Mutating a nanobody against a CarD-like/TRCF RNAP-interacting domain-containing protein

The target sequence, possibly one domain of the protein: MYTVGSKVIHPLHGMGTVEKVEEKTILGQMSKFACISFQNDRLKIMVNLEQRNSMIRPLVEASEIDRVMDHMRNCEGNLPTKSSERYNINLKKIKSCDIYQLAEVVRDLTGLSRQKKLSPKEQQMLKQSRKMLSVEFSYVTNRDEEEMEALVDATCRNEETEVLIATA

The starting nanobody: QVQLQESGGGLVQPGGSLRLSCAASGDVSSIDLVGWYRQSPGKQRELVATIDSDGDKLHVYSVKGRFTISRENAKNAWYLQMNSLKPEDTGVYYCHAAGIAIPGSWGQGTQVTVSS

The two are predicted to dock like this:
């Protein structure tokens, strides 16, 4: 259940904060609404929590982060040669609102960028996807966002990194 | 970058209709979500409706059944058909475009005034 101050993830807007929850009776039925703010665009939206709205999720648990990082190390990217096809495949992964799929996008595009130049759209997709992982990891672990971005980058390069769970 | 321009606002009597248009230019192929928002004087900008790249629509309850968001991909344009307008619908209407590959963008807004 979402309460004021809860953090949520939107696949396009990133991390948001529930600022208000309202219950209203509309046409004889109770509906719950959340007013969510996103710093990314200084955007505030209202989401009906009773409608099928597949686009938000809670934050992952800190204990899950090492598993996400392991997935990113071990995923196998077989991206098409054509950049428009890669973009569409990766966009579907992002819109799934699944952090493991987001991690695959980051790993695959980072790896590809070392072999050839990404399209401008893919460069922005990679930049935003890395930001979304880093922001969520930073909040969940209470560590600096830049530190988490460096950790993500090192993981994509198959460099040895610290085990986050062991630092608790 | 994406640039947005709203049009179609105006003065209308209660019960009337207006159709707002949002025309996009620039990196329009990167737009994944478009929303219409409205702002009354002294209030925060509030969501009215959205449509994503798959065509899935969301309308807030206060406008459901009266307003319809739509898009025309060939023209890079999005629309808000507003029927059965009420005085409380008065405000400046903005479109917002977002995507994973672009920063979010707002138009400059179009005024809608519903008065008897």
């Amino acid at each position: 259940m979402y309460t004021v101050g809860s953090k949520v993830i939107h696949p396009l807007h990133g991390m948001g904060t529930v600022e208000k929850v309202e219950e209203k009776t509309i046409l004889g039925q109770m509906s719950k609404f959340a007013c969510i703010s996103f710093q990314n665009d200084r955007l505030k939206i209202m989401v009906n929590l009773e409608q099928r709205n597949s686009m938000i999720r809670p934050l992952v648990e800190a204990s899950e982060i090492d598993r996400v990082m392991d997935h990113m190390r071990n995923c196998e990217g077989n991206l098409p040669t054509k950049s428009s096809e890669r973009y569409n495949i990766n966009l579907k992964k992002i819109k799934s609102c699944d952090i493991y799929q987001l991690a695959e996008v980051v790993r695959d595009l980072t790896g590809l960028s070392r072999q050839k130049k990404l399209s401008p759209k893919e460069q922005q997709m990679l930049k935003q996807s890395r930001k979304m992982l880093s922001v969520e990891f930073s909040y969940v672990t209470n560590r600096d966002e830049e530190e988490m971005e460096a950790l993500v980058d090192a993981t994509c390069r198959n460099e040895e990194t610290e085990v986050l769970i062991a630092t608790a | 970058q994406v640039q947005l321009q709203e049009s179609g606002g105006g003065l209308v009597q209660p019960g009337g209709s207006l159709r707002l248009s949002c025309a996009a230019s620039g990196d329009v192929s990167s737009i994944d979500l478009v929303g219409w928002y409205r702002q009354s004087p002294g209030k925060q900008r509030e969501l009215v409706a959205t449509i994503d790249s798959d065509g899935d629509k969301l309308h807030v309850y206060s406008v459901k059944g009266r307003f319809t968001i739509s898009r025309e991909n060939a023209k890079n344009a999005w629309y808000l058909q507003m029927n059965s307008l009420k005085p409380e619908d008065t405000g400046v209407y903005y479109c917002h475009a977002a995507g994973i590959a672009i920063p979010g963008s707002w138009g400059q807004g179009t005024q809608v005034t519903v008065s008897s």

The site combined a loop around the target's Leu12 and His13, strands carrying Ile26, Phe33 and Leu43, and helices bearing Tyr87, Leu91, Lys95 and Lys121. The nanobody's CDRs met the loop and helices, while its framework lay against the strands. Numbering is sequential along each chain, not by an antibody scheme.

All structures and binding effects here were computed, and none was tested experimentally. Each round mutated the incumbent, the best design up to then.

Round 1. D32N/D54N neutralized two binder aspartates. Asp32 in CDR1 had rested on the target's Leu12 and Leu91, and Asp54 in CDR2 had formed a salt bridge with Lys95. The complex was predicted to bind far less tightly than the starting design. No reliable pose emerged. Asparagine keeps aspartate's size, so the lost charge was a likely cause, at either position or both.

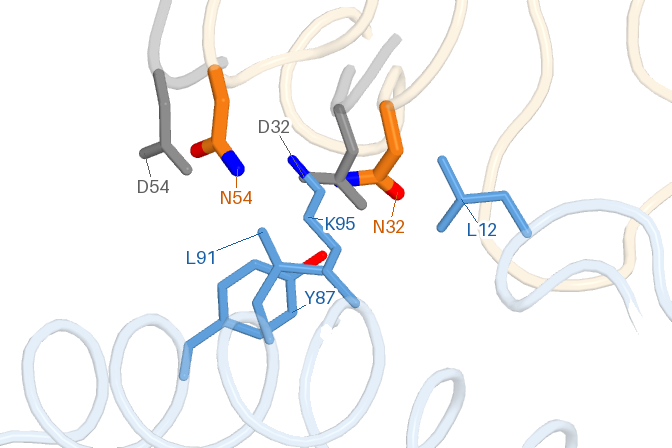
D32N/D54N near the target's Leu12, Tyr87, Leu91 and Lys95, with old side chains gray, new ones orange and target residues blue. Throughout, dashed lines are the polar contacts of just the one model drawn; some don't hold up in repeat predictions, and the text doesn't count them.

Round 2. S29D/A98Q replaced the binder's Ser29, hydrogen-bonded to the target's Lys121, and Ala98 in CDR3, which grazed His13. The modelled interface bound about as well as before, and the incumbent stayed. Asp29 made a backbone hydrogen bond with Lys121, Gln98 packed and hydrogen-bonded against the target's Leu12 and His13, and the binder's Asp32 gained a hydrogen bond to Tyr87. The new polar contacts may only have repaid the cost of shedding water.

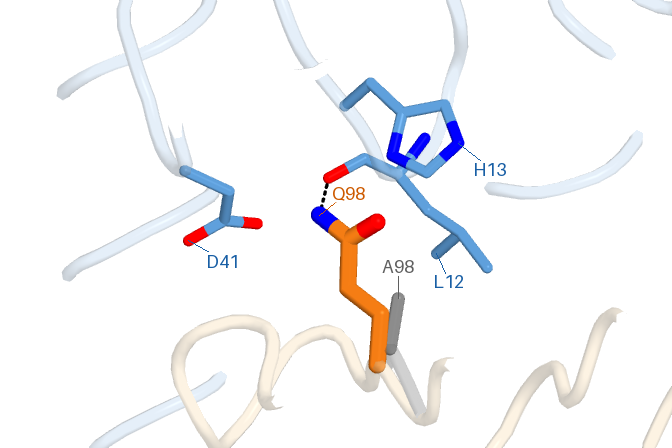
A98Q beside the target's Leu12, His13 and Asp41.

Round 3. D27W/D32F/A98S/A101Q altered both CDR1 and CDR3. Asp27 and Ala98 had brushed the target's Lys121 and His13, respectively; Asp32 had lain on Leu12 and Leu91, and Ala101 on Tyr87 and Lys121. The prediction was a large loss. The variant could not be placed with confidence. Crowding by the larger side chains was plausible, but no single mutation could be blamed.

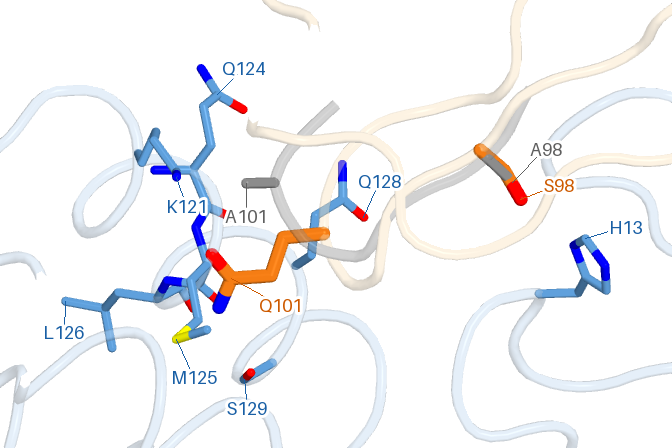
A101Q and A98S, laid onto the earlier pose, near the target's His13, Lys121, Gln124 and Met125.

Round 4. D27W/I100L changed the binder's peripheral Asp27, just within reach of the target's Lys121, and Ile100, which sat against Ile94, Met125 and Gln128. The complex was expected to bind less tightly than the incumbent. Its pose was uncertain. Leucine's different branching may have fitted poorly, or the bulky tryptophan may have been responsible.

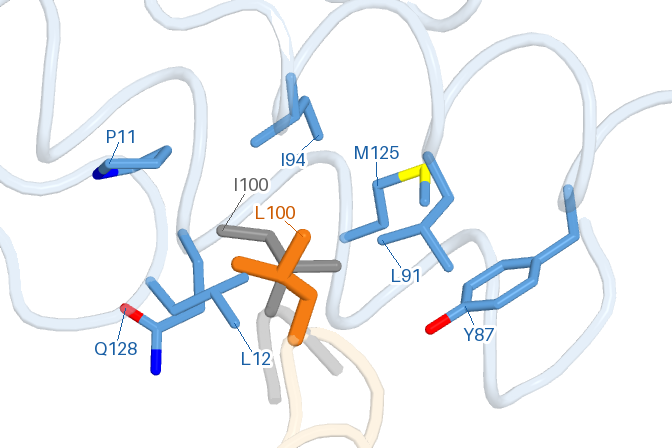
I100L among the target's Leu12, Ile94, Met125 and Gln128.

Round 5. D32S/L33I changed neighbouring CDR1 residues that both leaned on the target's Leu12, with Asp32 also reaching Leu91. The interface was predicted to bind far worse. No dependable arrangement was found. Serine removed charge and reach, and isoleucine moved a branch next to the backbone; either could have unsettled the loop.

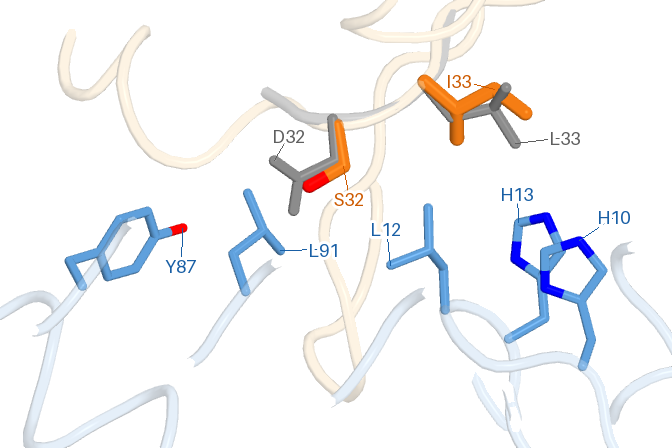
L33I and D32S, laid onto the earlier pose, near the target's Leu12, His13, Tyr87 and Leu91.

Round 6. S29I/D32G removed the binder hydroxyl at the target's Lys121 and the side chain lying on Leu12 and Leu91. The computed result was a large loss. The binder found no convincing pose. Isoleucine cannot hydrogen-bond through its side chain, and glycine probably left a gap and a floppier CDR1.

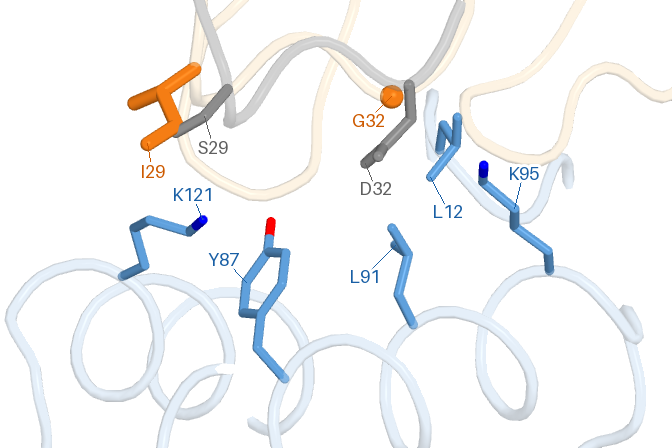
D32G and S29I near the target's Leu12, Leu91 and Lys121.

Round 7. S29D/A98M/I100M/G104K revisited the binder's Ser29, bonded to the target's Lys121, and three CDR3 residues: Ala98 at the edge of His13, Ile100 against Ile94, Met125 and Gln128, and Gly104 just touching Asp41. The complex was predicted to bind more tightly and became the incumbent, with all four mutations. Met98 packed on the target's Leu12 and His13, Met100 added Leu12 to the old contacts, and Lys104 formed a salt bridge with Asp41. Asp29 and Asp32 hydrogen-bonded as in round 2, Asp32 also packed on Tyr87, and the binder's Leu47 paired its backbone with Lys44. Since S29D had appeared before without a gain, the CDR3 changes were the likelier source, perhaps because flexible methionines moulded around the target loop.

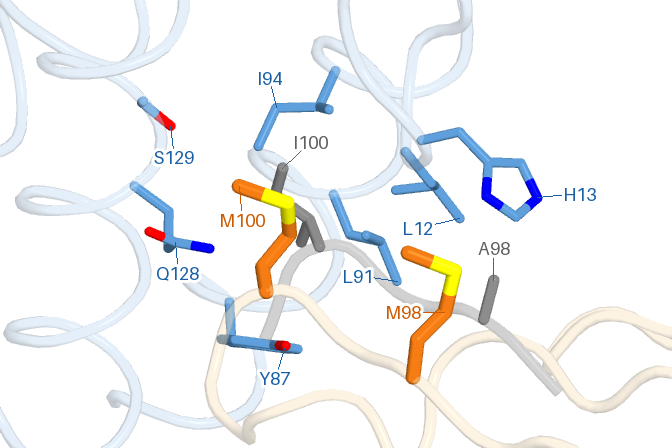
I100M and A98M around the target's Leu12, His13, Ile94 and Gln128.

Round 8. D52E/D54Q changed two CDR2 aspartates, each salt-bridged to the target's Lys95. The modelled interface bound worse. Glu52 kept its bridge, whereas Gln54 made no lasting contact, pointing to position 54 as the likelier cause.

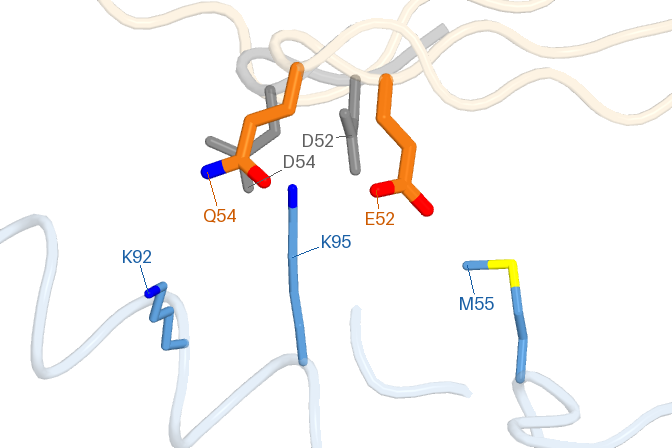
D54Q and D52E near the target's Met55, Lys92 and Lys95.

Round 9. D32V/K104N replaced the binder's Asp32, which hydrogen-bonded to the target's Tyr87 and packed on it and Leu91, and Lys104, the partner of Asp41. The prediction was a loss. Val32 lay on Leu12, Leu91 and Lys95 without the Tyr87 bond, and Asn104 kept only a hydrogen bond to Asp41. The target's Lys121 traded the binder's Asp29 for Asp27 and Ser30. Hydrophobic packing apparently did not make up for the polar contacts given up.

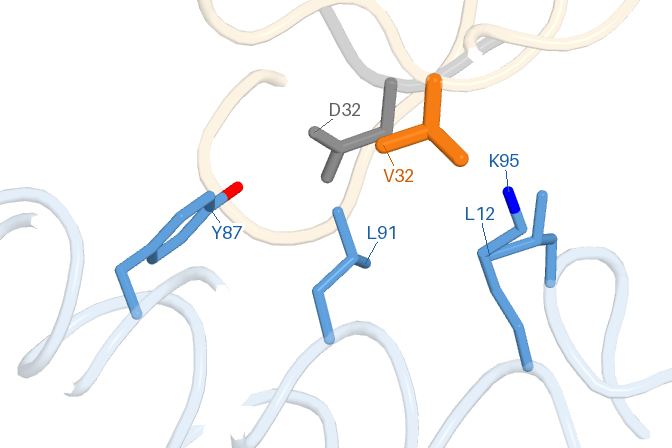
D32V among the target's Leu12, Tyr87, Leu91 and Lys95.

Round 10. V34L/K57T changed the binder's Val34 in CDR1 and Lys57 in CDR2, neither in steady contact with the target. The complex was predicted to bind far more tightly, and both mutations were carried forward. The new residues made no steady contact either, so contacts did not explain the gain. Leu34 might have improved internal packing beneath CDR1, or losing Lys57 might have eased repulsion from the target's Lys95.

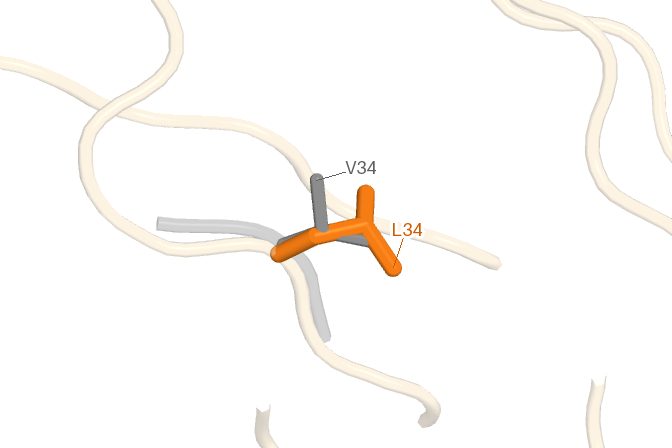
V34L, with no target residue close enough to be drawn.

Round 11. D29E/L33P/D52K/G99P touched all three CDRs. Asp29 and Gly99 had only skimmed the target's Lys121 and Gln128, respectively, while Leu33 rested on Leu12 and Asp52 paired with Lys95. The interface was expected to bind far worse. No trustworthy pose remained. The prolines could have distorted their loops, and Lys52 would have brought a like charge toward Lys95.

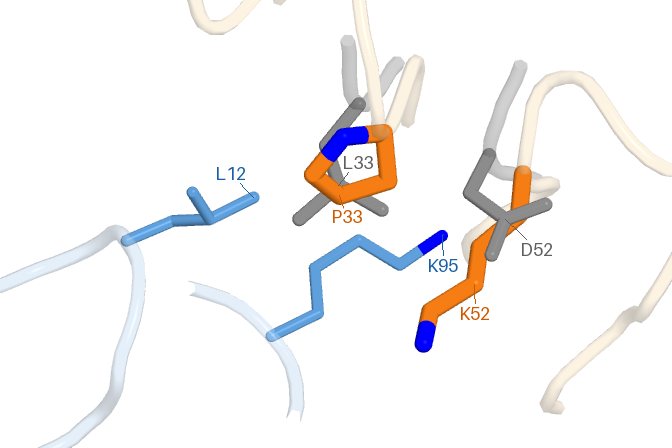
D52K and L33P, laid onto the earlier pose, near the target's Leu12 and Lys95.

Round 12. G99L/K104Y replaced the binder's Gly99, in glancing contact with the target's Gln128, and Lys104, salt-bridged to Asp41. The computed outcome was a large loss. The complex had no well-defined pose. Asparagine at 104 had left a pose intact, so suspicion fell on tyrosine's bulk or on CDR3 needing glycine's compactness and backbone freedom at 99.

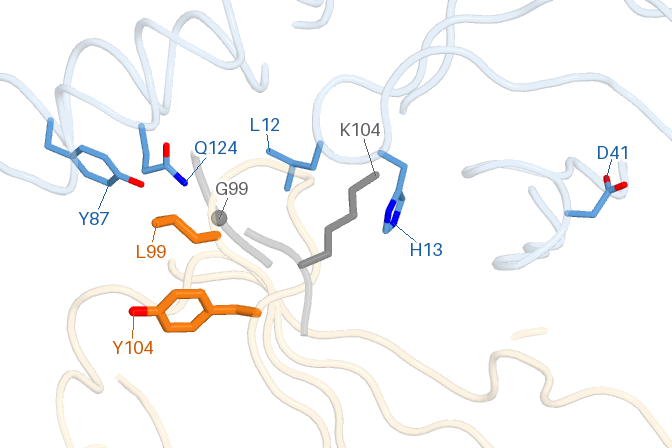
K104Y and G99L near the target's Leu12, His13, Asp41 and Gln124.

Round 13. D32N/G99R changed the binder's Asp32, set against the target's Tyr87 and Leu91, and Gly99, at the fringe of Gln128. The complex was predicted to bind far less tightly. It could not be modelled with confidence. Both changes made the binder more positive opposite lysine-bearing helices, and arginine may also have been too large for position 99.

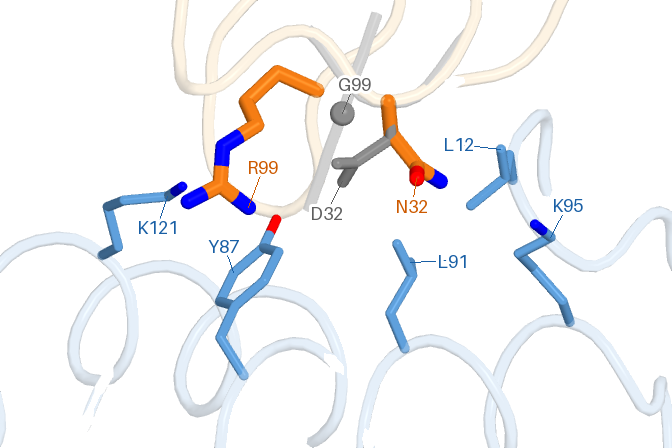
D32N and G99R, laid onto the earlier pose, near the target's Tyr87, Leu91, Lys95 and Lys121.

Round 14. L33Q/D54G replaced the binder's Leu33, on the target's Leu12, and Asp54, paired with Lys95. The modelled interface bound worse. Gln33 still packed on Leu12, but Gly54 had no stable contact. The missing salt bridge was the simplest explanation, although a polar amide beside leucine may have contributed.

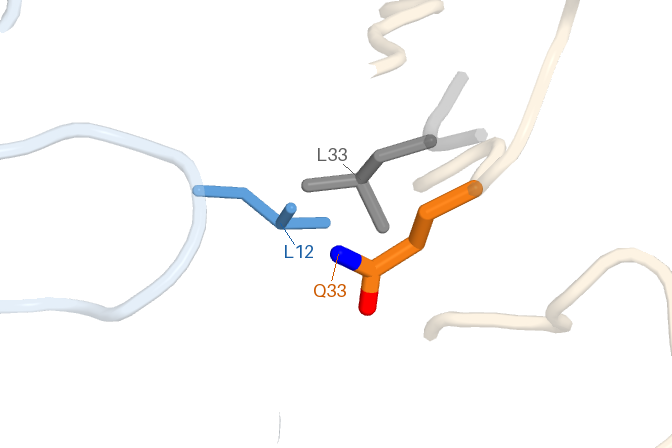
L33Q beside the target's Leu12.

Round 15. S30G/D32L changed the binder's Ser30, which lightly touched the target's Tyr87 and Lys121, and Asp32, bonded to Tyr87 and lying on Leu91. The prediction was a large loss. No credible pose was obtained. Leucine resembles aspartate in shape but cannot accept a hydrogen bond from tyrosine, and glycine may have loosened CDR1.

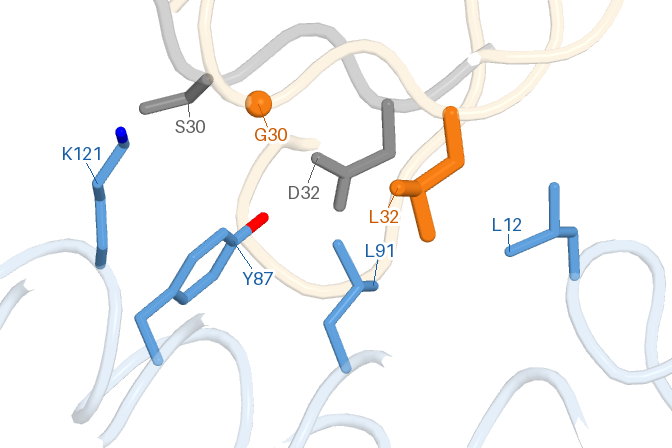
D32L and S30G near the target's Leu12, Tyr87, Leu91 and Lys121.

Round 16. D54E/A101L enlarged the binder's Asp54, bridged to the target's Lys95, and Ala101, tucked against Tyr87 and Lys121. The complex was expected to bind far less tightly. Its placement was unreliable. Glutamate preserved the charge, so either its extra length mattered or leucine overfilled the space at 101, as glutamine may have in round 3.

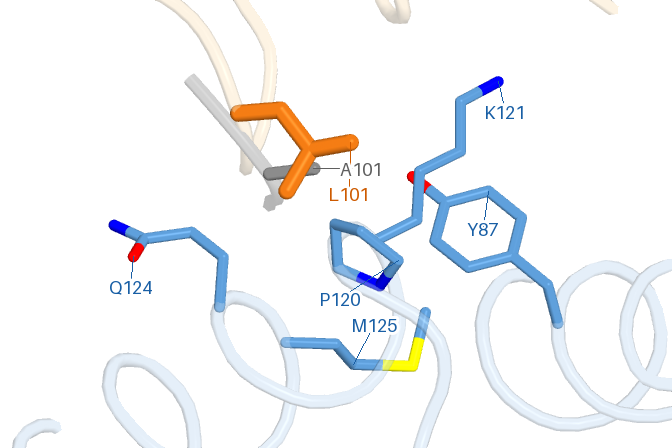
A101L near the target's Tyr87, Lys121, Gln124 and Met125.

Round 17. D52W/K104E replaced the binder's Asp52 and Lys104, salt-bridged to the target's Lys95 and Asp41, respectively. The interface was predicted to bind better, and the variant became the incumbent. Trp52 packed on the target's Pro11, Leu12 and Lys95, and Glu104 hydrogen-bonded to Gln39. The binder's Gln44 and Arg45 gained hydrogen bonds to the backbone of Asp41 and Arg42, while Met100 lost a backbone bond with Met125 and Ala101 left Tyr87. Neither old bridge was evidently essential. The broad indole plausibly buried more nonpolar surface while the binder's Asp54 and Asp56 paired with Lys95, though the two mutations were not separated.

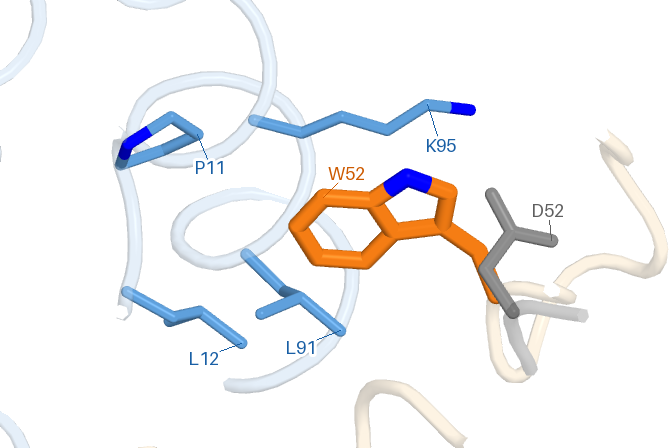
D52W against the target's Pro11, Leu12, Leu91 and Lys95.

The best design overall came from round 17 and carried S29D/V34L/D52W/K57T/A98M/I100M/G104E. It had a confidently modelled interface and was predicted to bind far better than the start.

Its sequence: QVQLQESGGGLVQPGGSLRLSCAASGDVDSIDLLGWYRQSPGKQRELVATIWSDGDTLHVYSVKGRFTISRENAKNAWYLQMNSLKPEDTGVYYCHAMGMAIPESWGQGTQVTVSS

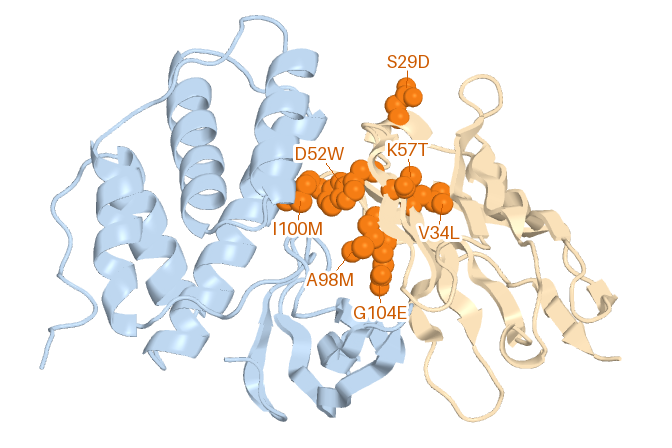
The final complex, with the target pale blue, the binder pale orange and side chains differing from the start as orange spheres.

Since mutations always came in groups, the lessons for individual positions are inferences. The predictions favor nonpolar cover around the target's Leu12, supplied by the binder's Leu33, Trp52, Met98 and Met100, with the last also reaching Ile94 and Met125. They favor aspartate at binder position 32, hydrogen-bonded to Tyr87, and at 54, which joined Asp56 in pairing with Lys95. Leu34 and Thr57 were favored together despite making no steady contact, and position 104 accommodated either charge.

The framework also carried the modelled interface. The binder's Arg45 and Leu47 paired backbones with the target strand at Arg42 and Lys44, Tyr37 and Trp106 covered Leu43, and Tyr61 lay on Ile26 and Phe33. These residues were never varied.

The predictions argue against replacing the binder's Asp32 or Asp54, even conservatively, and against enlarging Gly99 or Ala101, since every variant that did so fared worse. Overall they favor short acids toward the target's Tyr87 and Lys95, small residues at the tight spots in CDR3, and larger hydrophobic side chains around Leu12.